Engineer: The target is a BFN domain-containing protein from Actinomycetota: MIEVRVAEIRVSGVETAPVVVLVEVGGAGRRLPIWMSHGGAAAIFGATDEPDEDRPSIHDVAGQLALALAEPLIEARITACDEGEYYAELVFANRAIATRASDAIAVALRVGCRVLCAPEVLDEYGLIPAPDADPLVGDDEVERFREFLDSVNPDDFSGGPEKL

The starting minibinder is: HREITFEEFRSVFIKTAEKLIKFFPKEPAKETKKILEEFKKDATRENSQRLFDILAENLEKFYGFSEREAERMVIYNFLQFLQ

Computed backbone of the complex, before any changes:
């Protein structure tokens, strides 16, 4: 299991599903986009604010119940993905409870426990960012590549060797 | 630094786009495939720029990269196919 954290929540309007982007802690820093309902994204976004003690969300209450029953939540896990559908669990000492990925993340953020992801999910659905220190892809290389694209012409003078 | 021909550029950029599209949601992937098909038909300056821009834009939009990080990601994958 690999630790991940919420890097970004994107909400583009009512016609486009929100996305929560998780980032692998350590390793290659792989990024995992999880598409979800507006309600799921709101539940995760709400974890960035102080809880309303008078009107707690169900995700707050879940953490409070775990403490009240002396069954503290240990971690949330993203266990699988099948055609864009993510499967998750809330993990306790002797049991795990299946839940939606959005709910697992929302509860974990409120409780302050780790969110873990199965390596095979990150391997198949994670995107590896380009290394910052790679001498092949620095700021100079981006500028050169854009200049190269500006020089591309289908007429008569393009098609010779270009230096990148 | 490495010298490339126009045909090598075209071939490698197609491979790069096909790889990156696999990481996009269905509708942005369809949109990007249309732009890729236009590039395949005629790899002009305009179509090359459009393809680069949509690839970087989707990485920025859906993976949380900054604009410059997304651009680097496209180029990084391009350079991997040149090797």
């Amino acid at each position: 299991m690999i630790e991940v954290r919420v890097a970004e929540i994107r909400v583009s309007g009512v016609e486009t599903a929100p996305v929560v982007v998780l980032v692998e802690v350590g390793g290659a820093g792989r990024r995992l986009p999880i598409w979800m309902s507006h309600g799921g994204a709101a539940a995760i976004f709400g974890a960035t604010d102080e809880p309303d003690e008078d009107r707690p969300s169900i995700h707050d209450v879940a953490g409070q119940l775990a403490l009240a029953l002396a069954e503290p939540l240990i971690e949330a896990r993203i266990t699988a993905c099948d055609e864009g559908e993510y499967y998750a669990e809330l993990v306790f000492a002797n049991r795990a409870i299946a839940t939606r990925a959005s709910d697992a993340i929302a509860v974990a953020l409120r409780v302050g426990c780790r969110v873990l992801c199965a390596p095979e999910v990150l391997d198949e659905y994670g995107l590896i960012p380009a290394p910052d220190a790679d001498p092949l892809v620095g700021d100079d290389e981006v500028e050169r590549f854009r200049e190269f694209l500006d020089s591309v012409n289908p007429d008569d003078f393009s098609g010779g060797p270009e230096k990148l | 630094h490495r010298e490339i021909t126009f045909e090598e550029f075209r071939s490698v950029f197609i491979k790069t786009a096909e790889k990156l599209i696999k990481f996009f949601p269905k509708e942005p992937a369809k949109e990007t495939k249309k732009i890729l098909e236009e590039f395949k038909k005629d790899a002009t300056r305009e179509n090359s720029q459009r393809l680069f821009d949509i690839l970087a834009e989707n990485l920025e939009k859906f993976y949380g990269f900054s604009e410059r990080e997304a651009e680097r990601m496209v180029i990084y994958n391009f350079l991997q196919f040149l090797q």

Analyst: All structures and effects on binding here are computed estimates, untested by experiment.

Engineer: What's the predicted effect of the binder mutations F6→T and K61→W?

Analyst: Neutral, so the parent sequence stays. Binder position 6 trades contact with target V152 for F157. W61 lies against target R10, V11 and S12, but loses the lysine's backbone hydrogen bond to R10. Gains and losses may cancel.

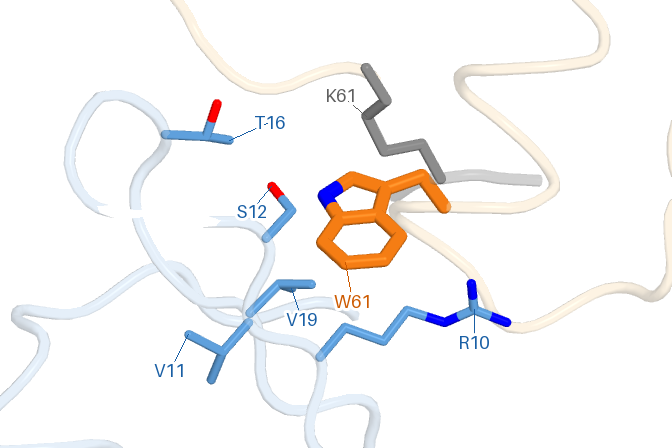
K61→W near target R10, V11, S12, T16 and V19, with the old side chain gray, the new orange and target residues blue. Here and below, any dashes link polar atoms that lie close in one sampled model; the text follows the consensus of the predictions, so the two can differ.

Engineer: Tell me what T5→S does to predicted affinity.

Analyst: Leaves it about unchanged, and T5 stays. Either side chain in this binder loop only grazes target P161, so threonine's methyl probably contributes little.

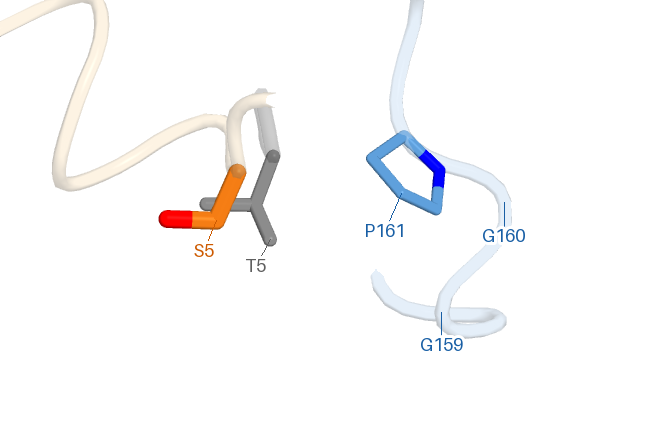
T5→S beside target G159, G160 and P161.

Engineer: Is the binder improved by M73→Q?

Analyst: It appears so, with a large predicted gain. In the binder's fourth helix, glutamine keeps methionine's contacts with target L127, P129 and A130 and adds hydrogen bonds to the backbone of I128 and A130. Its amide probably satisfies exposed polar groups on that loop. Q73 joins the parent sequence.

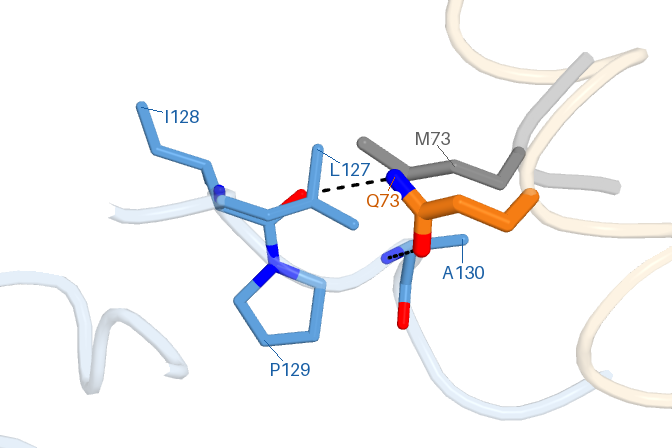
M73→Q beside target L127, I128, P129 and A130.

Engineer: What's the effect of Y63→L?

Analyst: Positive for predicted binding, and it carries forward. In the third helix, leucine retains contact with target P33 and L127 and a backbone hydrogen bond to R31. It gives up tyrosine's packing against R31 and bond to the target's Y125 backbone. A smaller hydrophobic group may fit more comfortably.

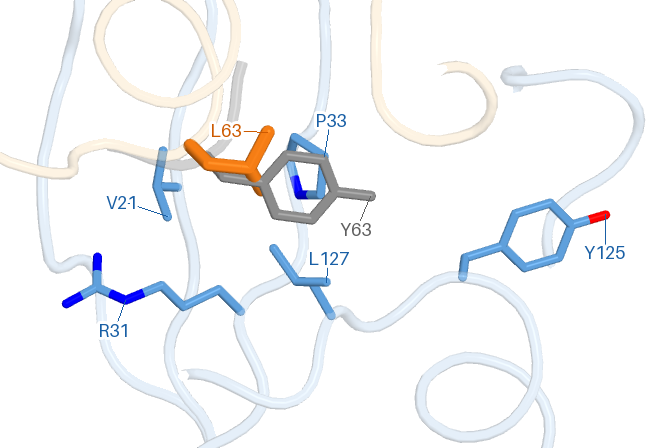
Y63→L among target V21, R31, P33, Y125 and L127.

Engineer: What do F6→K and F62→Q do to affinity?

Analyst: Lower it sharply in the prediction, so both are dropped. Binder position 6 keeps target F157 but loses V152 and P154, while position 62 leaves target T16 for only glancing contacts. Lost hydrophobic packing is a plausible cause, though neither mutation is isolated.

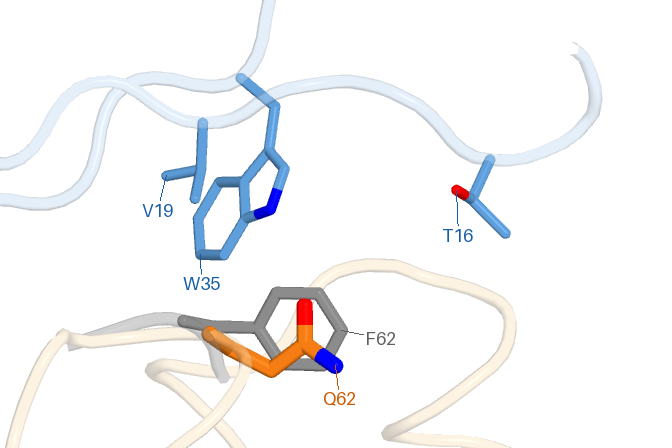
F62→Q near target T16, V19 and W35.

Engineer: Does D53→N improve the binder?

Analyst: It appears not; modeled binding worsens. The third helix's D53 forms a salt bridge with target R146, which asparagine reduces to a hydrogen bond. Their shapes are similar, so the charge probably matters.

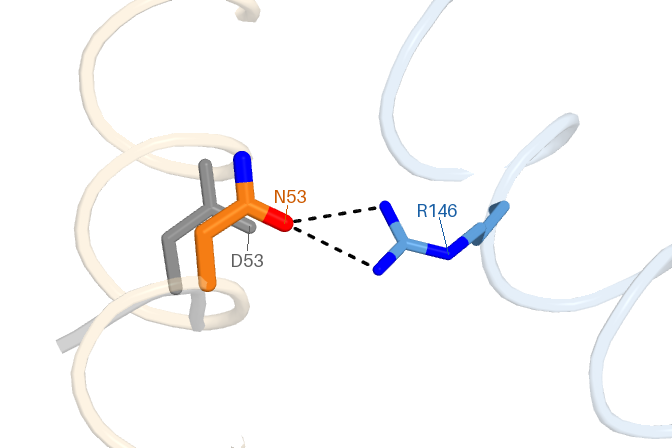
D53→N beside target R146.

Engineer: What's the effect of F62→E with R72→K?

Analyst: Strongly negative for predicted binding. Binder position 62 again loses target T16. K72 exchanges arginine's contact with target A133 and bond to the P131 backbone for contacts along V137 to D139, including a D139 salt bridge. Both variants with a polar residue at 62 fare badly, which suggests the ring matters, but each carries another mutation.

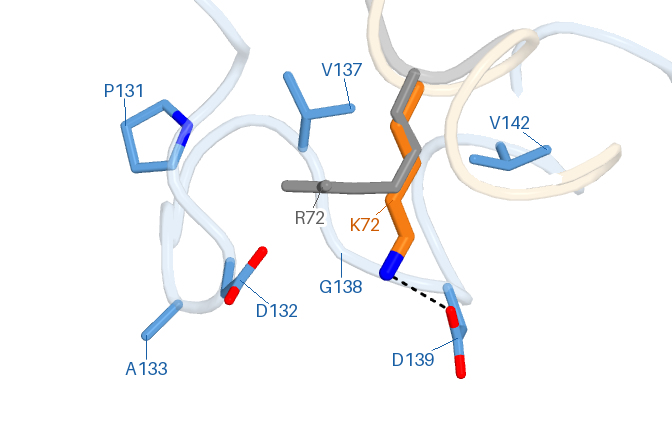
R72→K near target P131, A133, V137, G138 and D139.

Engineer: Tell me what D53→W does to expected affinity.

Analyst: Lowers it. The salt bridge to target R146 disappears, and tryptophan finds no stable contact. As with asparagine, the missing negative charge is the likely cost, and D53 stays.

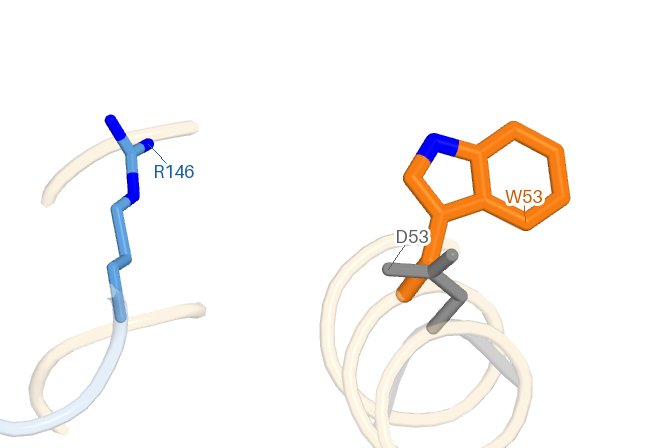
D53→W beside target R146.

Engineer: Is the binder improved by L63→W?

Analyst: It appears not; predicted binding weakens. Tryptophan keeps target P33 and L127, adds packing against V21 and R31, and shifts its backbone hydrogen bond from R31 to R10. Elsewhere, binder Q49 loses contacts with target R146 and L149. Leucine outranks both tyrosine and tryptophan, suggesting that large rings fit poorly here.

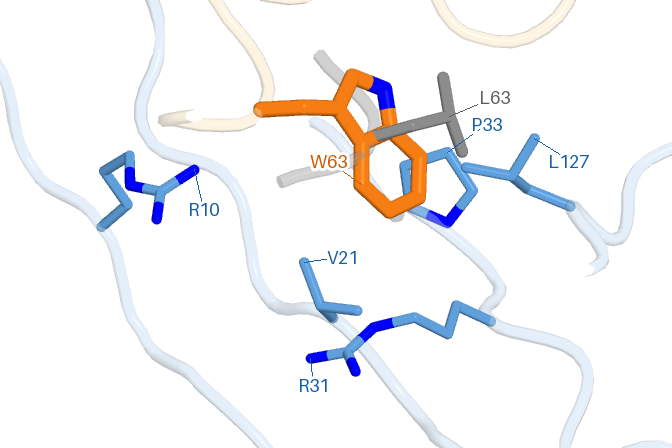
L63→W among target R10, V21, R31, P33 and L127.

Engineer: What's the predicted effect of F23→L with R45→S?

Analyst: Positive, and both enter the parent sequence. In the first helix, L23 keeps target L127, trades G126 for P33 and gains a backbone hydrogen bond to W35. Binder S45 keeps target D150, replacing arginine's packing against S151 and V152 with a backbone-to-backbone bond to V152. Binder K19 also gains bonds to the target backbone at D123, E124 and G126. Smaller side chains may let the chains settle together, but neither mutation can take sole credit.

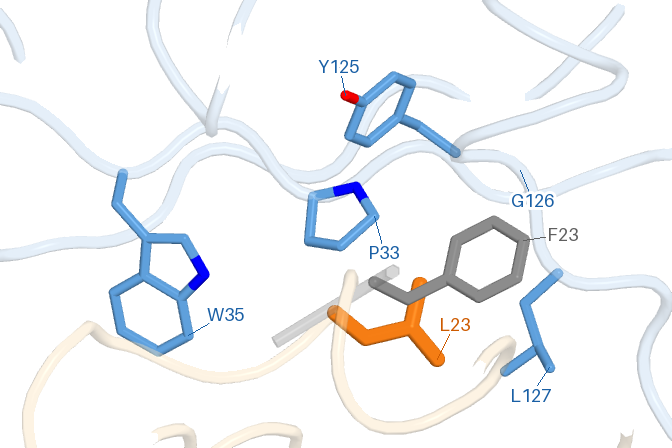
F23→L among target P33, W35, Y125, G126 and L127.

Engineer: What does G64→Q do to predicted affinity?

Analyst: Lowers it greatly. This loop glycine only brushes target R10, and the variant cannot be placed reliably on the target, so contacts offer no explanation. The loop may need a backbone shape that glycine adopts more easily.

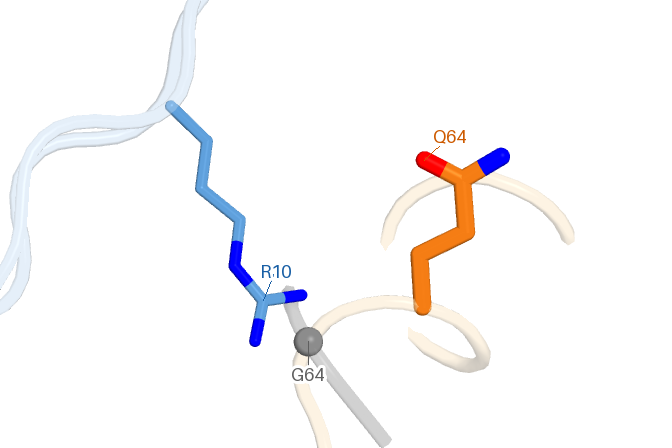
G64→Q near target R10.

Engineer: Is E3→R an improvement?

Analyst: It appears not; computed binding hardly changes, and E3 stays. On the binder's strand, arginine replaces faint contacts around target P161 to K163 with a salt bridge to E162. Competition from water may limit that pair's value.

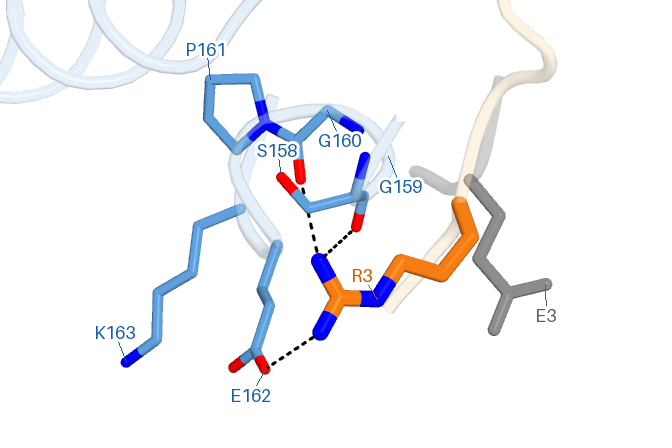
E3→R alongside target S158 through K163.

Engineer: What's the effect of T5→I with Y76→E?

Analyst: Strongly negative in the prediction, with no dependable bound arrangement. In the parent sequence, T5 merely skims target F157, whereas Y76 rests against the target loop from I128 to P131. Replacing that ring with a charge seems the likelier cause, though the pairing leaves it unproven.

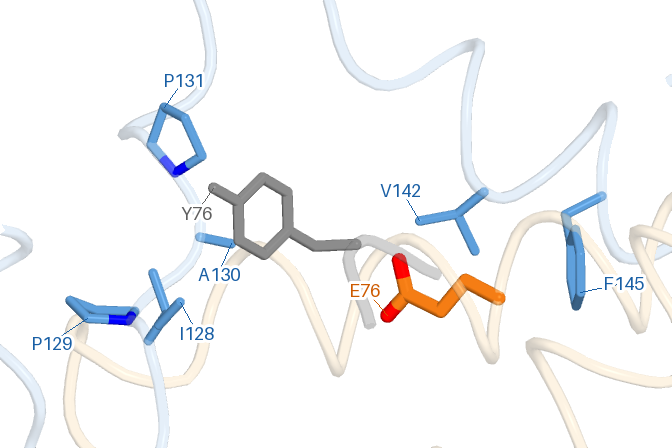
Y76→E, with the variant overlaid on the parent sequence's pose, near target I128 through P131, V142 and F145.

Engineer: Tell me what E3→Q and F52→I do to modeled affinity.

Analyst: Lower it substantially. Binder position 3 stays peripheral, now near target S158 to G160. In the third helix, I52 meets target F145, R146 and L149, just as phenylalanine does. These contacts don't explain the drop, though isoleucine may fill the space less well.

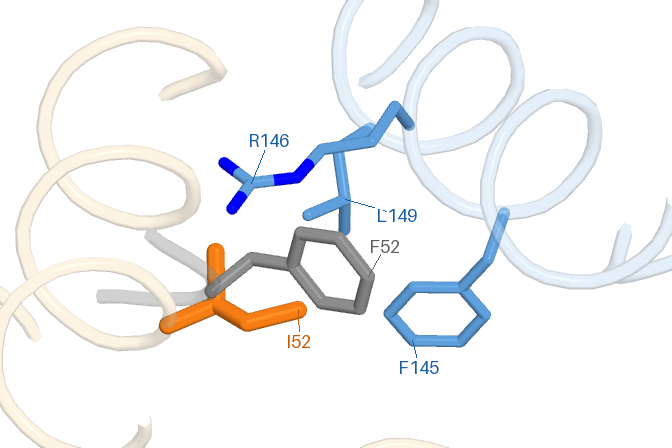
F52→I beside target F145, R146 and L149.

Engineer: Is the binder improved by R72→L with I75→K?

Analyst: It appears not; predicted binding is far worse. Binder position 72 moves from target A133 to E141 and V142. K75 keeps target F145 and forms a salt bridge with E141, but loses isoleucine's contact with V142. A charge may be costly on this partly hydrophobic helix face, although losing R72 could also matter.

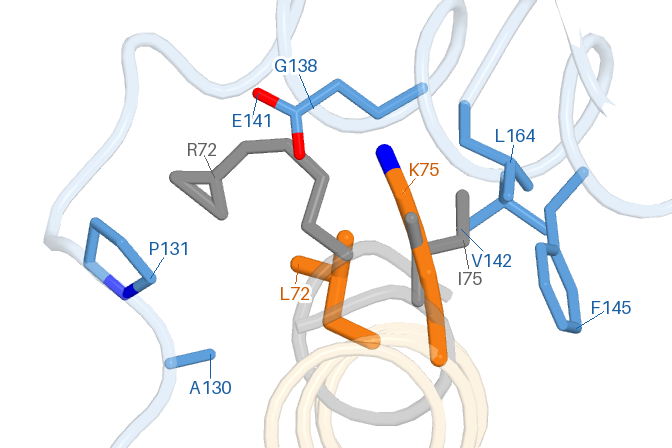
R72→L and I75→K near target P131, G138, E141, V142 and F145.

Engineer: What's the predicted effect of R2→M with E3→D?

Analyst: Strongly negative. M2 reaches target F145 and F148 but loses arginine's backbone pairing with L164. D3 turns a faint contact with target K163 into a salt bridge. Disturbed strand pairing may outweigh those gains.

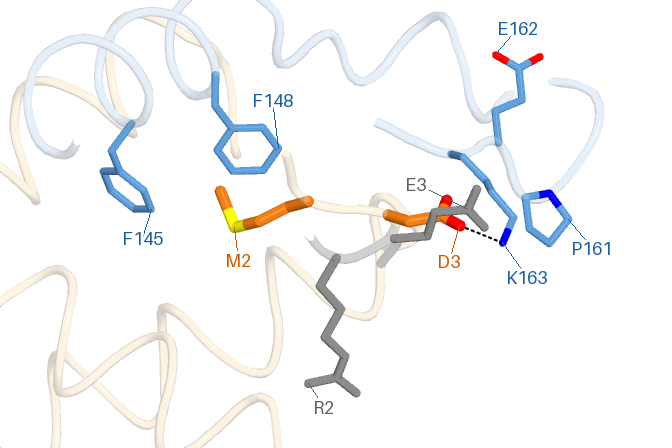
R2→M and E3→D near target F145, F148 and P161 through K163.

Engineer: What do R2→F and F78→I do to expected affinity?

Analyst: Lower it steeply. F2 preserves the backbone bond to target L164, while I78 keeps target F145 but loses the ring's contact with L164. Either the shorter reach at 78 or the loss of R2 could be responsible.

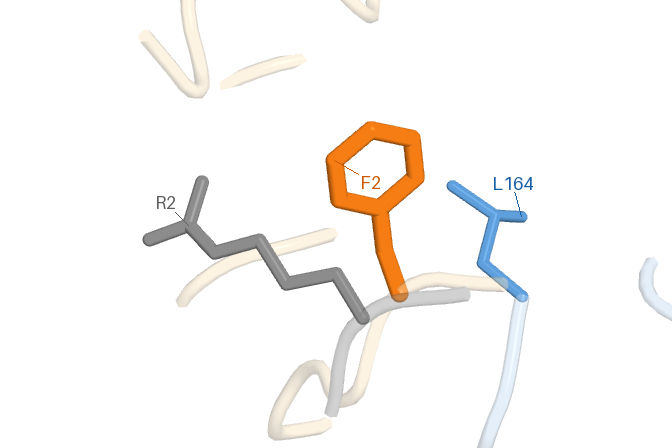
R2→F beside target L164.

Engineer: Does L79→H improve the binder?

Analyst: It appears not; predicted binding worsens. Leucine lightly touches target E141 and L164, and histidine sits more firmly against L164. However, binder R68 swaps its salt bridge from target D139 to E143, and binder Q73 loses target L127. These shifts don't clearly explain the decline.

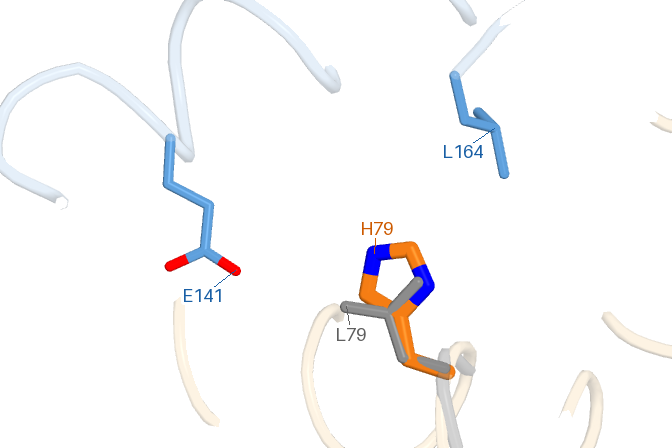
L79→H near target E141 and L164.

Engineer: Which variant ranks best overall?

Analyst: The one combining F23→L, R45→S, Y63→L and M73→Q. It is predicted to bind far better than the start, with a confidently modeled interface: HREITFEEFRSVFIKTAEKLIKLFPKEPAKETKKILEEFKKDATSENSQRLFDILAENLEKFLGFSEREAERQVIYNFLQFLQ

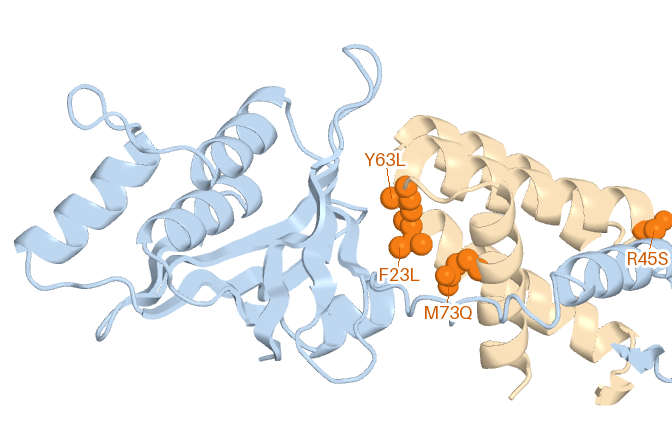
The whole final complex, with the target pale blue, the binder pale orange and side chains that differ from the start as orange spheres.

Engineer: What does this target want from a binder?

Analyst: The predictions most clearly favor glutamine at binder position 73 to bond with the target's I128 and A130 backbone, leucine at 63 against target P33, a negative charge at 53 facing target R146, and glycine at 64. Binder L23 and S45 are favored as a pair.

Less directly, paired mutations support keeping the binder's aromatic F52 and F78 and hydrophobic I75 around target F145, Y76 against the target's I128 to P131 loop, and F62 by target T16 and W35. They also favor retaining R2, whose backbone pairs with target L164.

The predictions disfavor large rings at 63, neutral residues at 53, histidine at 79 and, more tentatively, polar replacements at 62, 75 and 76. New salt bridges from binder position 3 bring no predicted gain in these variants.